The binder covers a surface of helices, loops and a short stretch of strand on a PadR-like transcriptional regulator from Clostridium. It is an 81-residue minibinder, and each trial makes one edit to the working design, the best version so far. Structures and binding outcomes are all computed, and none is measured.

Target: MSIKDFIPMSETAYYILLSLTEERHGYAVMQYVSKLTNERINLGPGTLYGTLSKLEKTDLVMITKQENKRKYYKITEQGEEVLEAEIQRIEELYTNGREVFSNGRK

Starting binder: GFSKVLPPEAAKFVEKFMKNGQSNRDKVLRELVKEVGRDNAIEFLQSIIDVLEKALSQKPDEEFRKAAEALKQARDKLINQ

A model of the two together, with the target as the first chain:
């Protein structure tokens, strides 16, 4: 699969993938995303584990270990490429938005 | 309440799980397993148990103690399937 098959990402998938630039188990991802977004995004267990499964099946994250019935996940090299491409897409959206829209604020 | 130590959706789950007695707990557990699968349900329950037990080690709280006990019973039920 090419990088363009994975972008644009949903906001949920984006933040989950971003959280996994460090190794974390699923519950820790829930905590991290809630804290990072000041509780704007609060993942339920269905969304959390469903998204993790999809990211793992498409090789954007991998299970790094399993301890005490907990799976730990981390972003793969392919996941890093997708994350970088998505960040660049968002940067273009932001830049064009600021140039076109902000001219009326003087 | 549970939101003092748990993220919002985990706190909501525990509140729902503890409400209205044992038959409701069995229903909520089956719904969780249907939604995320047995192994992920065990992981989710275990993570919440760990947080509640850490909080209990620092300060007694009867609500947290009852929830941790009930969640352990649910986890063990899934493990023994």

Q: What is the call on Gln58Lys: keep, cut or indifferent?

A: Indifferent; predicted binding is flat. Neither side chain at this position in the binder's third helix makes steady contact with the target. The working design keeps glutamine.

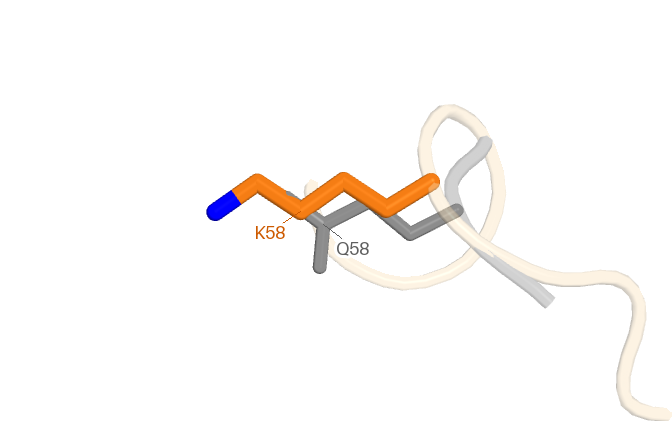
Gln58Lys, with the old side chain gray and the new one orange; target residues, blue in other close-ups, are too distant to appear. In every panel, a dashed line is a polar contact in that particular model; the text goes by what most predictions agree on, which may be fewer bonds.

Q: Does Phe44Ile reduce the binder's affinity?

A: Yes, predicted affinity falls sharply. From the third helix, phenylalanine rests against the target's Tyr27, Met30, Pro45 and Tyr49, whereas isoleucine reaches only Tyr49. Binder Pro7 also loses target Met30. New hydrogen bonds from binder Glu35 and Glu43 apparently cannot replace that nonpolar contact, so phenylalanine stays.

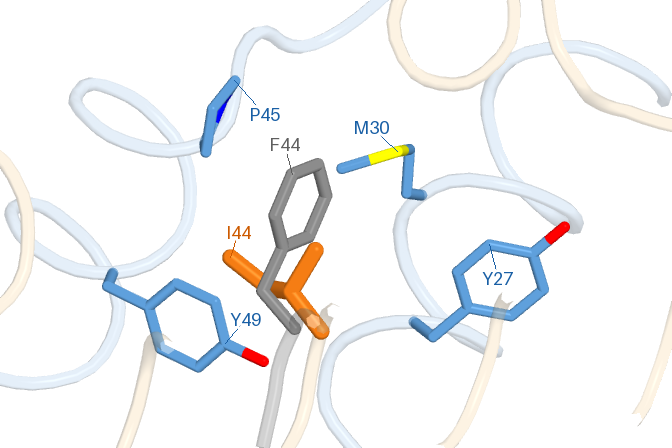
Phe44Ile with target Tyr27, Met30, Pro45 and Tyr49.

Q: Does Val36Trp bring stronger binding than the working design?

A: No, modelled binding weakens greatly. Valine, in the second helix, sits against target Pro45 and Tyr49. With tryptophan, no reliable bound arrangement emerges, so its contacts are unknown. The large ring may simply lack room, and the edit is dropped.

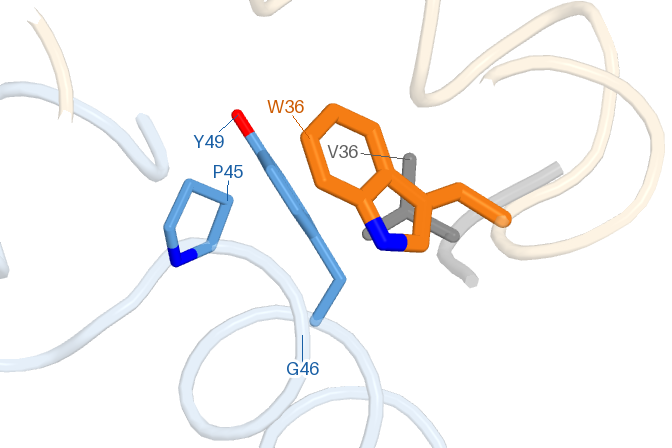
Val36Trp with target Pro45, Gly46 and Tyr49.

Q: Does the Asp39Glu variant enhance binding?

A: No, predicted binding is essentially unaltered. Aspartate in the third helix has no lasting target contact. The longer glutamate forms a hydrogen bond to target Gln66 and a salt bridge with Lys71, but these may be worth little in competition with water. Aspartate remains.

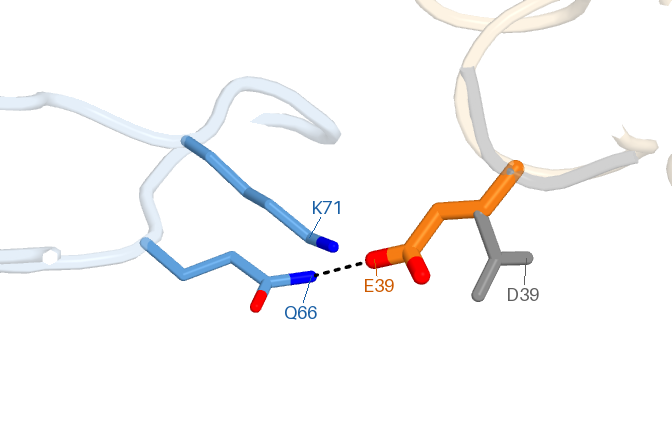
Asp39Glu with target Gln66 and Lys71.

Q: Is the Asp50Gln variant worse at binding than the working design?

A: No, it is computed to be about equivalent. This third-helix position trades a salt bridge with target Arg70 for a hydrogen bond to the same residue, suggesting that the charge is dispensable. The working design is unchanged.

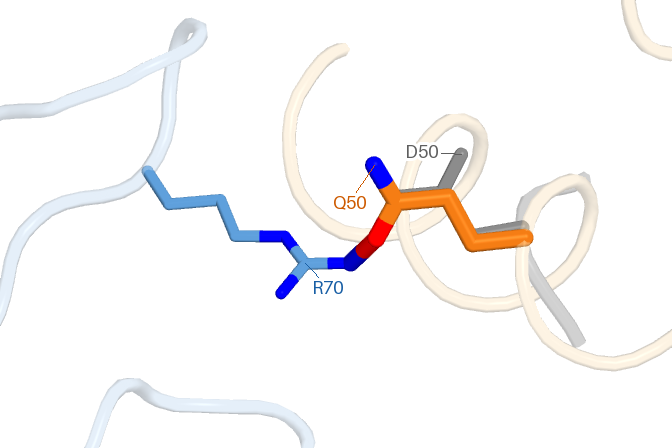
Asp50Gln with target Arg70.

Q: Is Asp50Ile expected to enhance or reduce affinity?

A: It is expected to enhance it, and joins the working design. Isoleucine gives up the salt bridge and only grazes target Asn68 and Arg70, while binder Gln46 gains a hydrogen bond to Asn68. The benefit may come through that neighbor, since isoleucine's own contacts explain little.

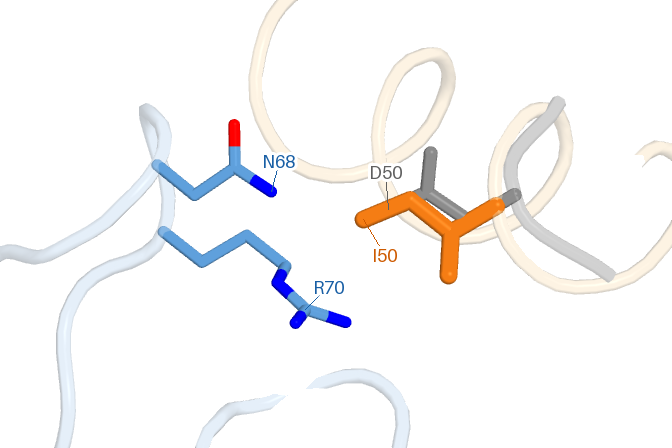
Asp50Ile with target Asn68 and Arg70.

Q: Keep, cut or indifferent on Val51Leu?

A: Cut; predicted binding worsens. Both side chains lean on target Tyr27 from the third helix, so the contacts do not explain the loss.

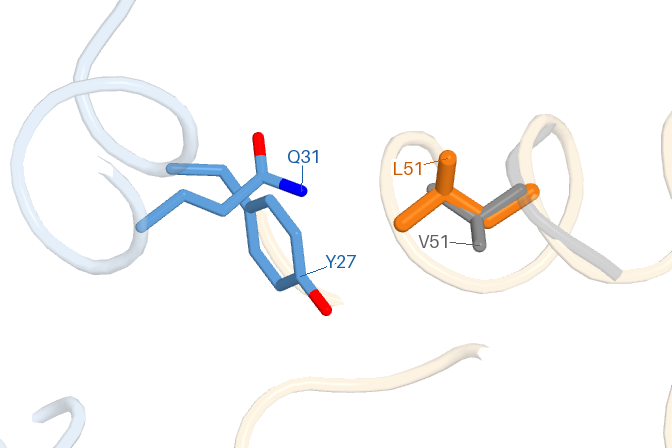
Val51Leu with target Tyr27 and Gln31.

Q: Does Leu32Lys lower affinity for the target?

A: Yes, modelled affinity decreases, and leucine stays. Either residue meets target Pro45 from the second helix, and with lysine, binder Glu35 gains a hydrogen bond to the backbone of target Gly46. A charged side chain is probably a poorer partner for proline's nonpolar ring.

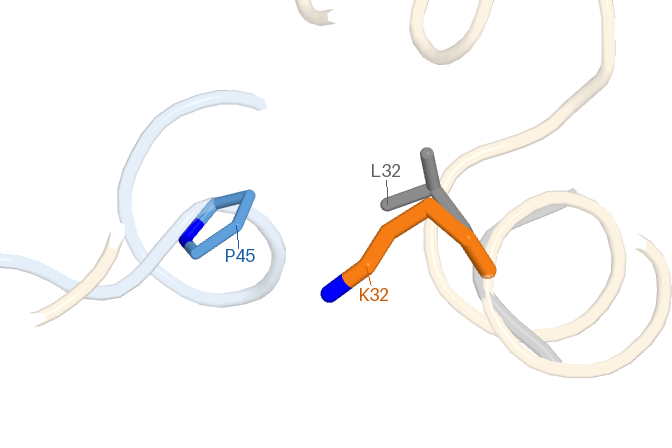
Leu32Lys with target Pro45.

Q: Does Glu9Thr make binding stronger?

A: No; predicted binding roughly matches the working design, which keeps glutamate. Both residues lie in the first helix against the target's loop of Asn42, Leu43 and Gly44. Threonine adds a hydrogen bond to that leucine's backbone, and binder Glu35 adds one to the backbone of target Gly46, without evident benefit.

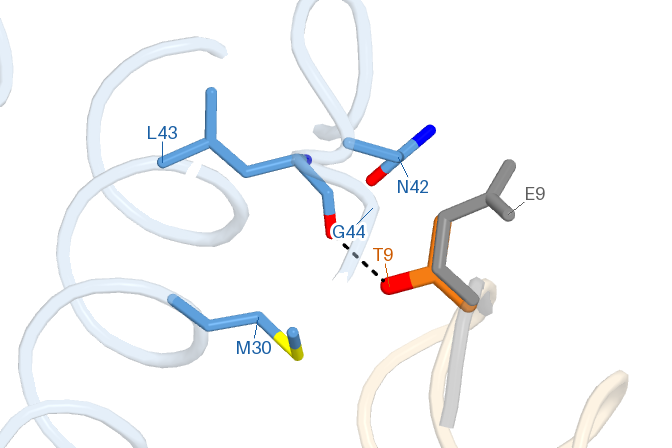
Glu9Thr with target Met30, Asn42, Leu43 and Gly44.

Q: Does the Ser47Asp variant improve binding?

A: No, it reduces computed binding and is set aside. Serine in the third helix touches target Tyr27. Aspartate keeps that contact and adds a salt bridge with target Arg70, but binder Ala10 and Phe44 lose Tyr27, and binder Glu43 loses its hydrogen bond to the backbone of target Gly26. The larger, charged group seems to unsettle its neighbors.

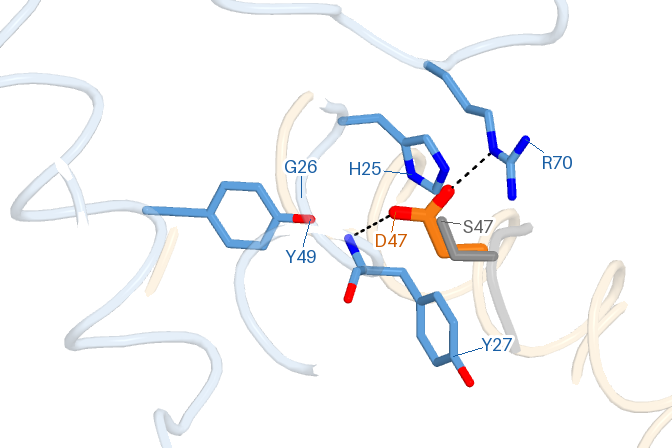
Ser47Asp with target His25, Gly26, Tyr27, Tyr49 and Arg70.

Q: Is the Phe44Asp variant a poorer binder than the working design?

A: Yes, it is predicted to be far poorer and is discarded. Of the ring's four target partners, aspartate retains only Tyr49. Binder Ile42 also loses target Lys69, and binder Glu43 its bond to target Gly26. A short, charged group appears ill suited to this largely nonpolar patch.

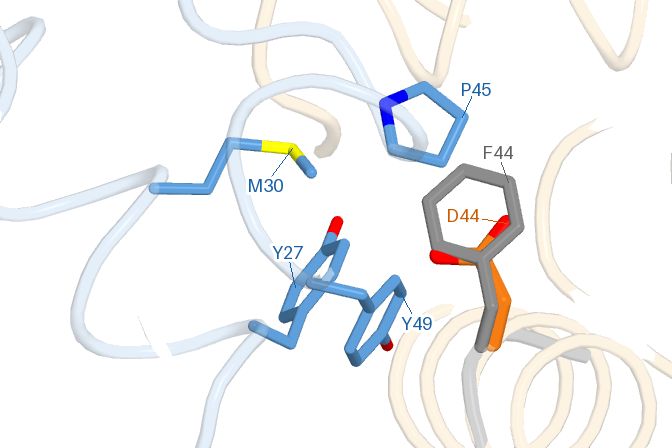
Phe44Asp with target Tyr27, Met30, Pro45 and Tyr49.

Q: Should Glu43Leu be expected to raise or lower affinity?

A: It is expected to lower it greatly, so glutamate stays. From the third helix, glutamate hydrogen-bonds to the target's Gly26 backbone and lies against Tyr49 and Arg70. Leucine touches target Lys69, Arg70 and Lys71 but cannot hydrogen-bond through its side chain. Binder Ala10, Ile42 and Gln46 lose contacts too, suggesting that a polar anchor here helps seat the binder.

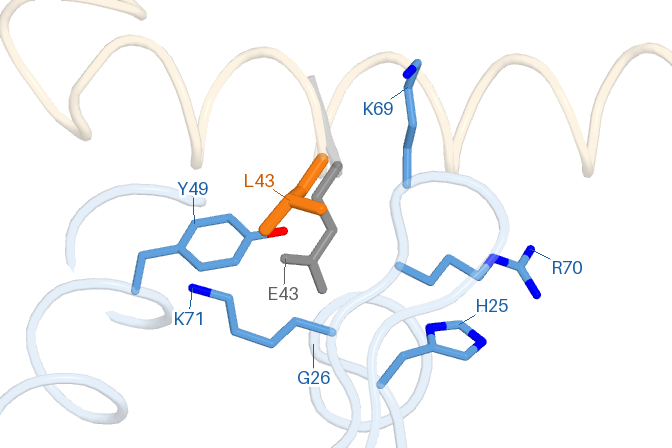
Glu43Leu with target Gly26, Tyr49, Lys69, Arg70 and Lys71.

Q: What is the verdict on Phe44Val: keep, cut or indifferent?

A: Cut; modelled binding is much worse. Valine reaches only target Tyr49, while binder Pro7 loses target Met30 and binder Ala10 loses target Tyr27. As with isoleucine, binder Glu35 and Glu43 gain hydrogen bonds, yet a small nonpolar group seems unable to span the patch.

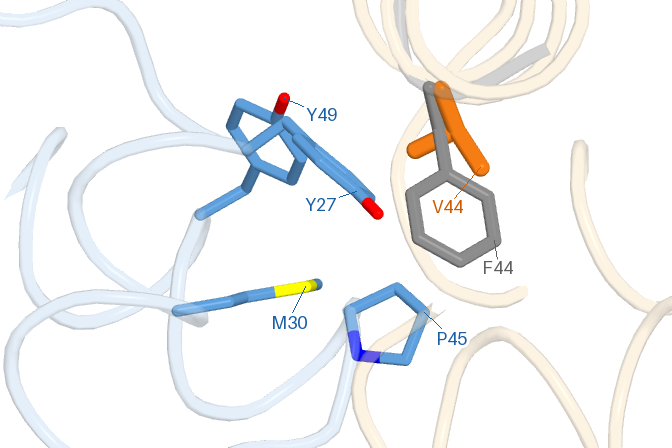
Phe44Val with target Tyr27, Met30, Pro45 and Tyr49.

Q: Does Glu35Asp reduce affinity?

A: No, predicted affinity seems steady. Glutamate in the second helix rests on target Gly46, which the shorter aspartate only brushes. That contact appears to matter little, and the working design keeps glutamate.

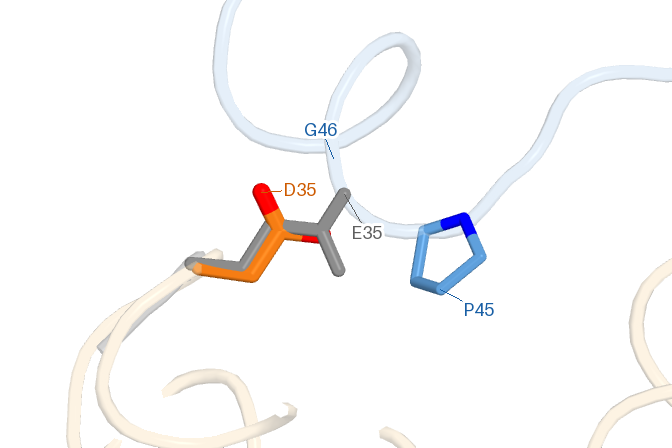
Glu35Asp with target Pro45 and Gly46.

Q: Does Glu43Asp bring stronger binding than the working design?

A: Yes, stronger binding is predicted, and the edit is carried forward. Aspartate gives up the bond to target Gly26 but hydrogen-bonds to target Tyr49 and the Lys71 backbone, still touching Tyr49 and Arg70. Binder Phe44 gains a backbone hydrogen bond to Tyr49, and binder Gln46 meets Arg70. The shorter acid may let the helix settle more snugly while preserving a polar anchor.

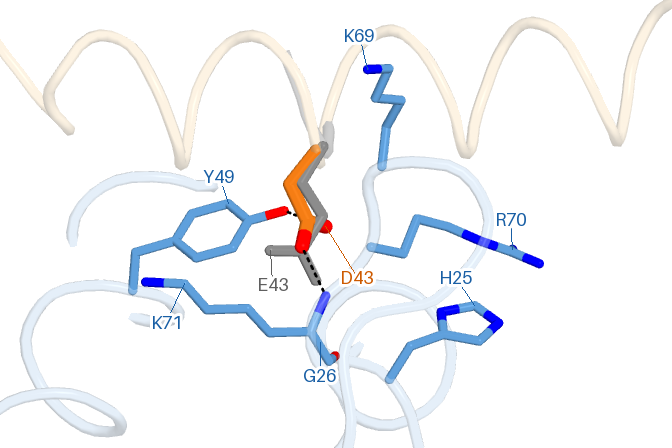
Glu43Asp with target Gly26, Tyr49, Arg70 and Lys71.

Q: Does the Pro7Ala variant enhance binding?

A: Yes, it enhances modelled binding and enters the working design. In the loop before the first helix, alanine keeps proline's contacts with target Tyr27, Met30 and Gln31 and adds a backbone hydrogen bond to Tyr27. Unlike proline, alanine has a backbone NH to donate, which may explain the gain even though binder Phe44 loses contact with Tyr27.

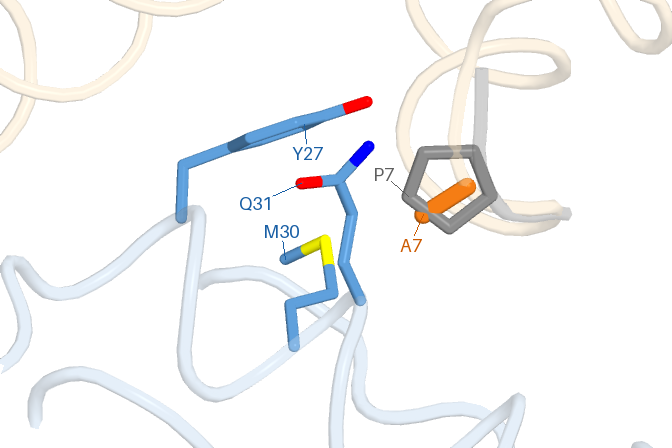
Pro7Ala with target Tyr27, Met30 and Gln31.

Q: With Asp43 and Ala7 in the binder, is the Ser47Asp variant worse than the working design?

A: Yes, it is predicted to be far worse, and serine stays. Beyond serine's contact with target Tyr27, aspartate adds hydrogen bonds to target His25 and the Tyr27 backbone, plus a salt bridge with Arg70. However, binder Asp43 no longer nestles against target Tyr49, and binder Phe44 loses its backbone bond to that tyrosine. Again, the new interactions seem to come at the neighbors' expense.

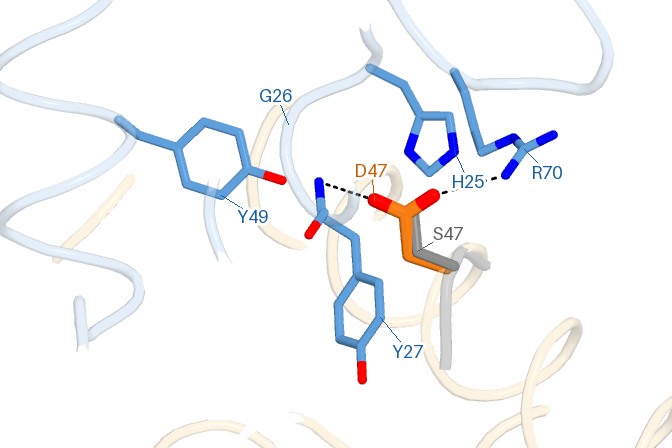
Ser47Asp with target His25, Gly26, Tyr27, Tyr49 and Arg70.

The best design overall combines Asp50Ile, Glu43Asp and Pro7Ala. It is predicted to bind far better than the starting binder, with a confidently modelled interface.

Final binder: GFSKVLAPEAAKFVEKFMKNGQSNRDKVLRELVKEVGRDNAIDFLQSIIIVLEKALSQKPDEEFRKAAEALKQARDKLINQ

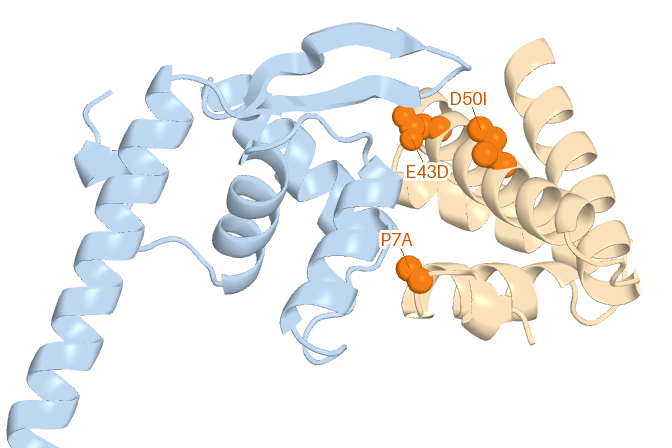
The final complex, with the target pale blue, the binder pale orange and the side chains that differ from the start as orange spheres.

For this target, the predictions favor a nonpolar center with well-placed hydrogen bonds beside it. Binder position 44 does best with phenylalanine, spanning target Met30, Pro45 and Tyr49. Around it, the binder's Leu32 and Val36 cover target Pro45, while its small Ser47 and Val51 meet target Tyr27. Binder position 43 favors a short acid that bonds to target Tyr49 and the Lys71 backbone. Position 7 favors alanine, with its backbone free to bond to Tyr27, and position 50 favors isoleucine beside target Arg70.

The models argue against smaller side chains at binder position 44, tryptophan at 36, lysine at 32, aspartate at 47, and leucine at 43 or 51. The edits tried at 9, 35, 39 and 58 make little difference. An added salt bridge or hydrogen bond is no guarantee of better predicted binding, especially when neighboring contacts are lost.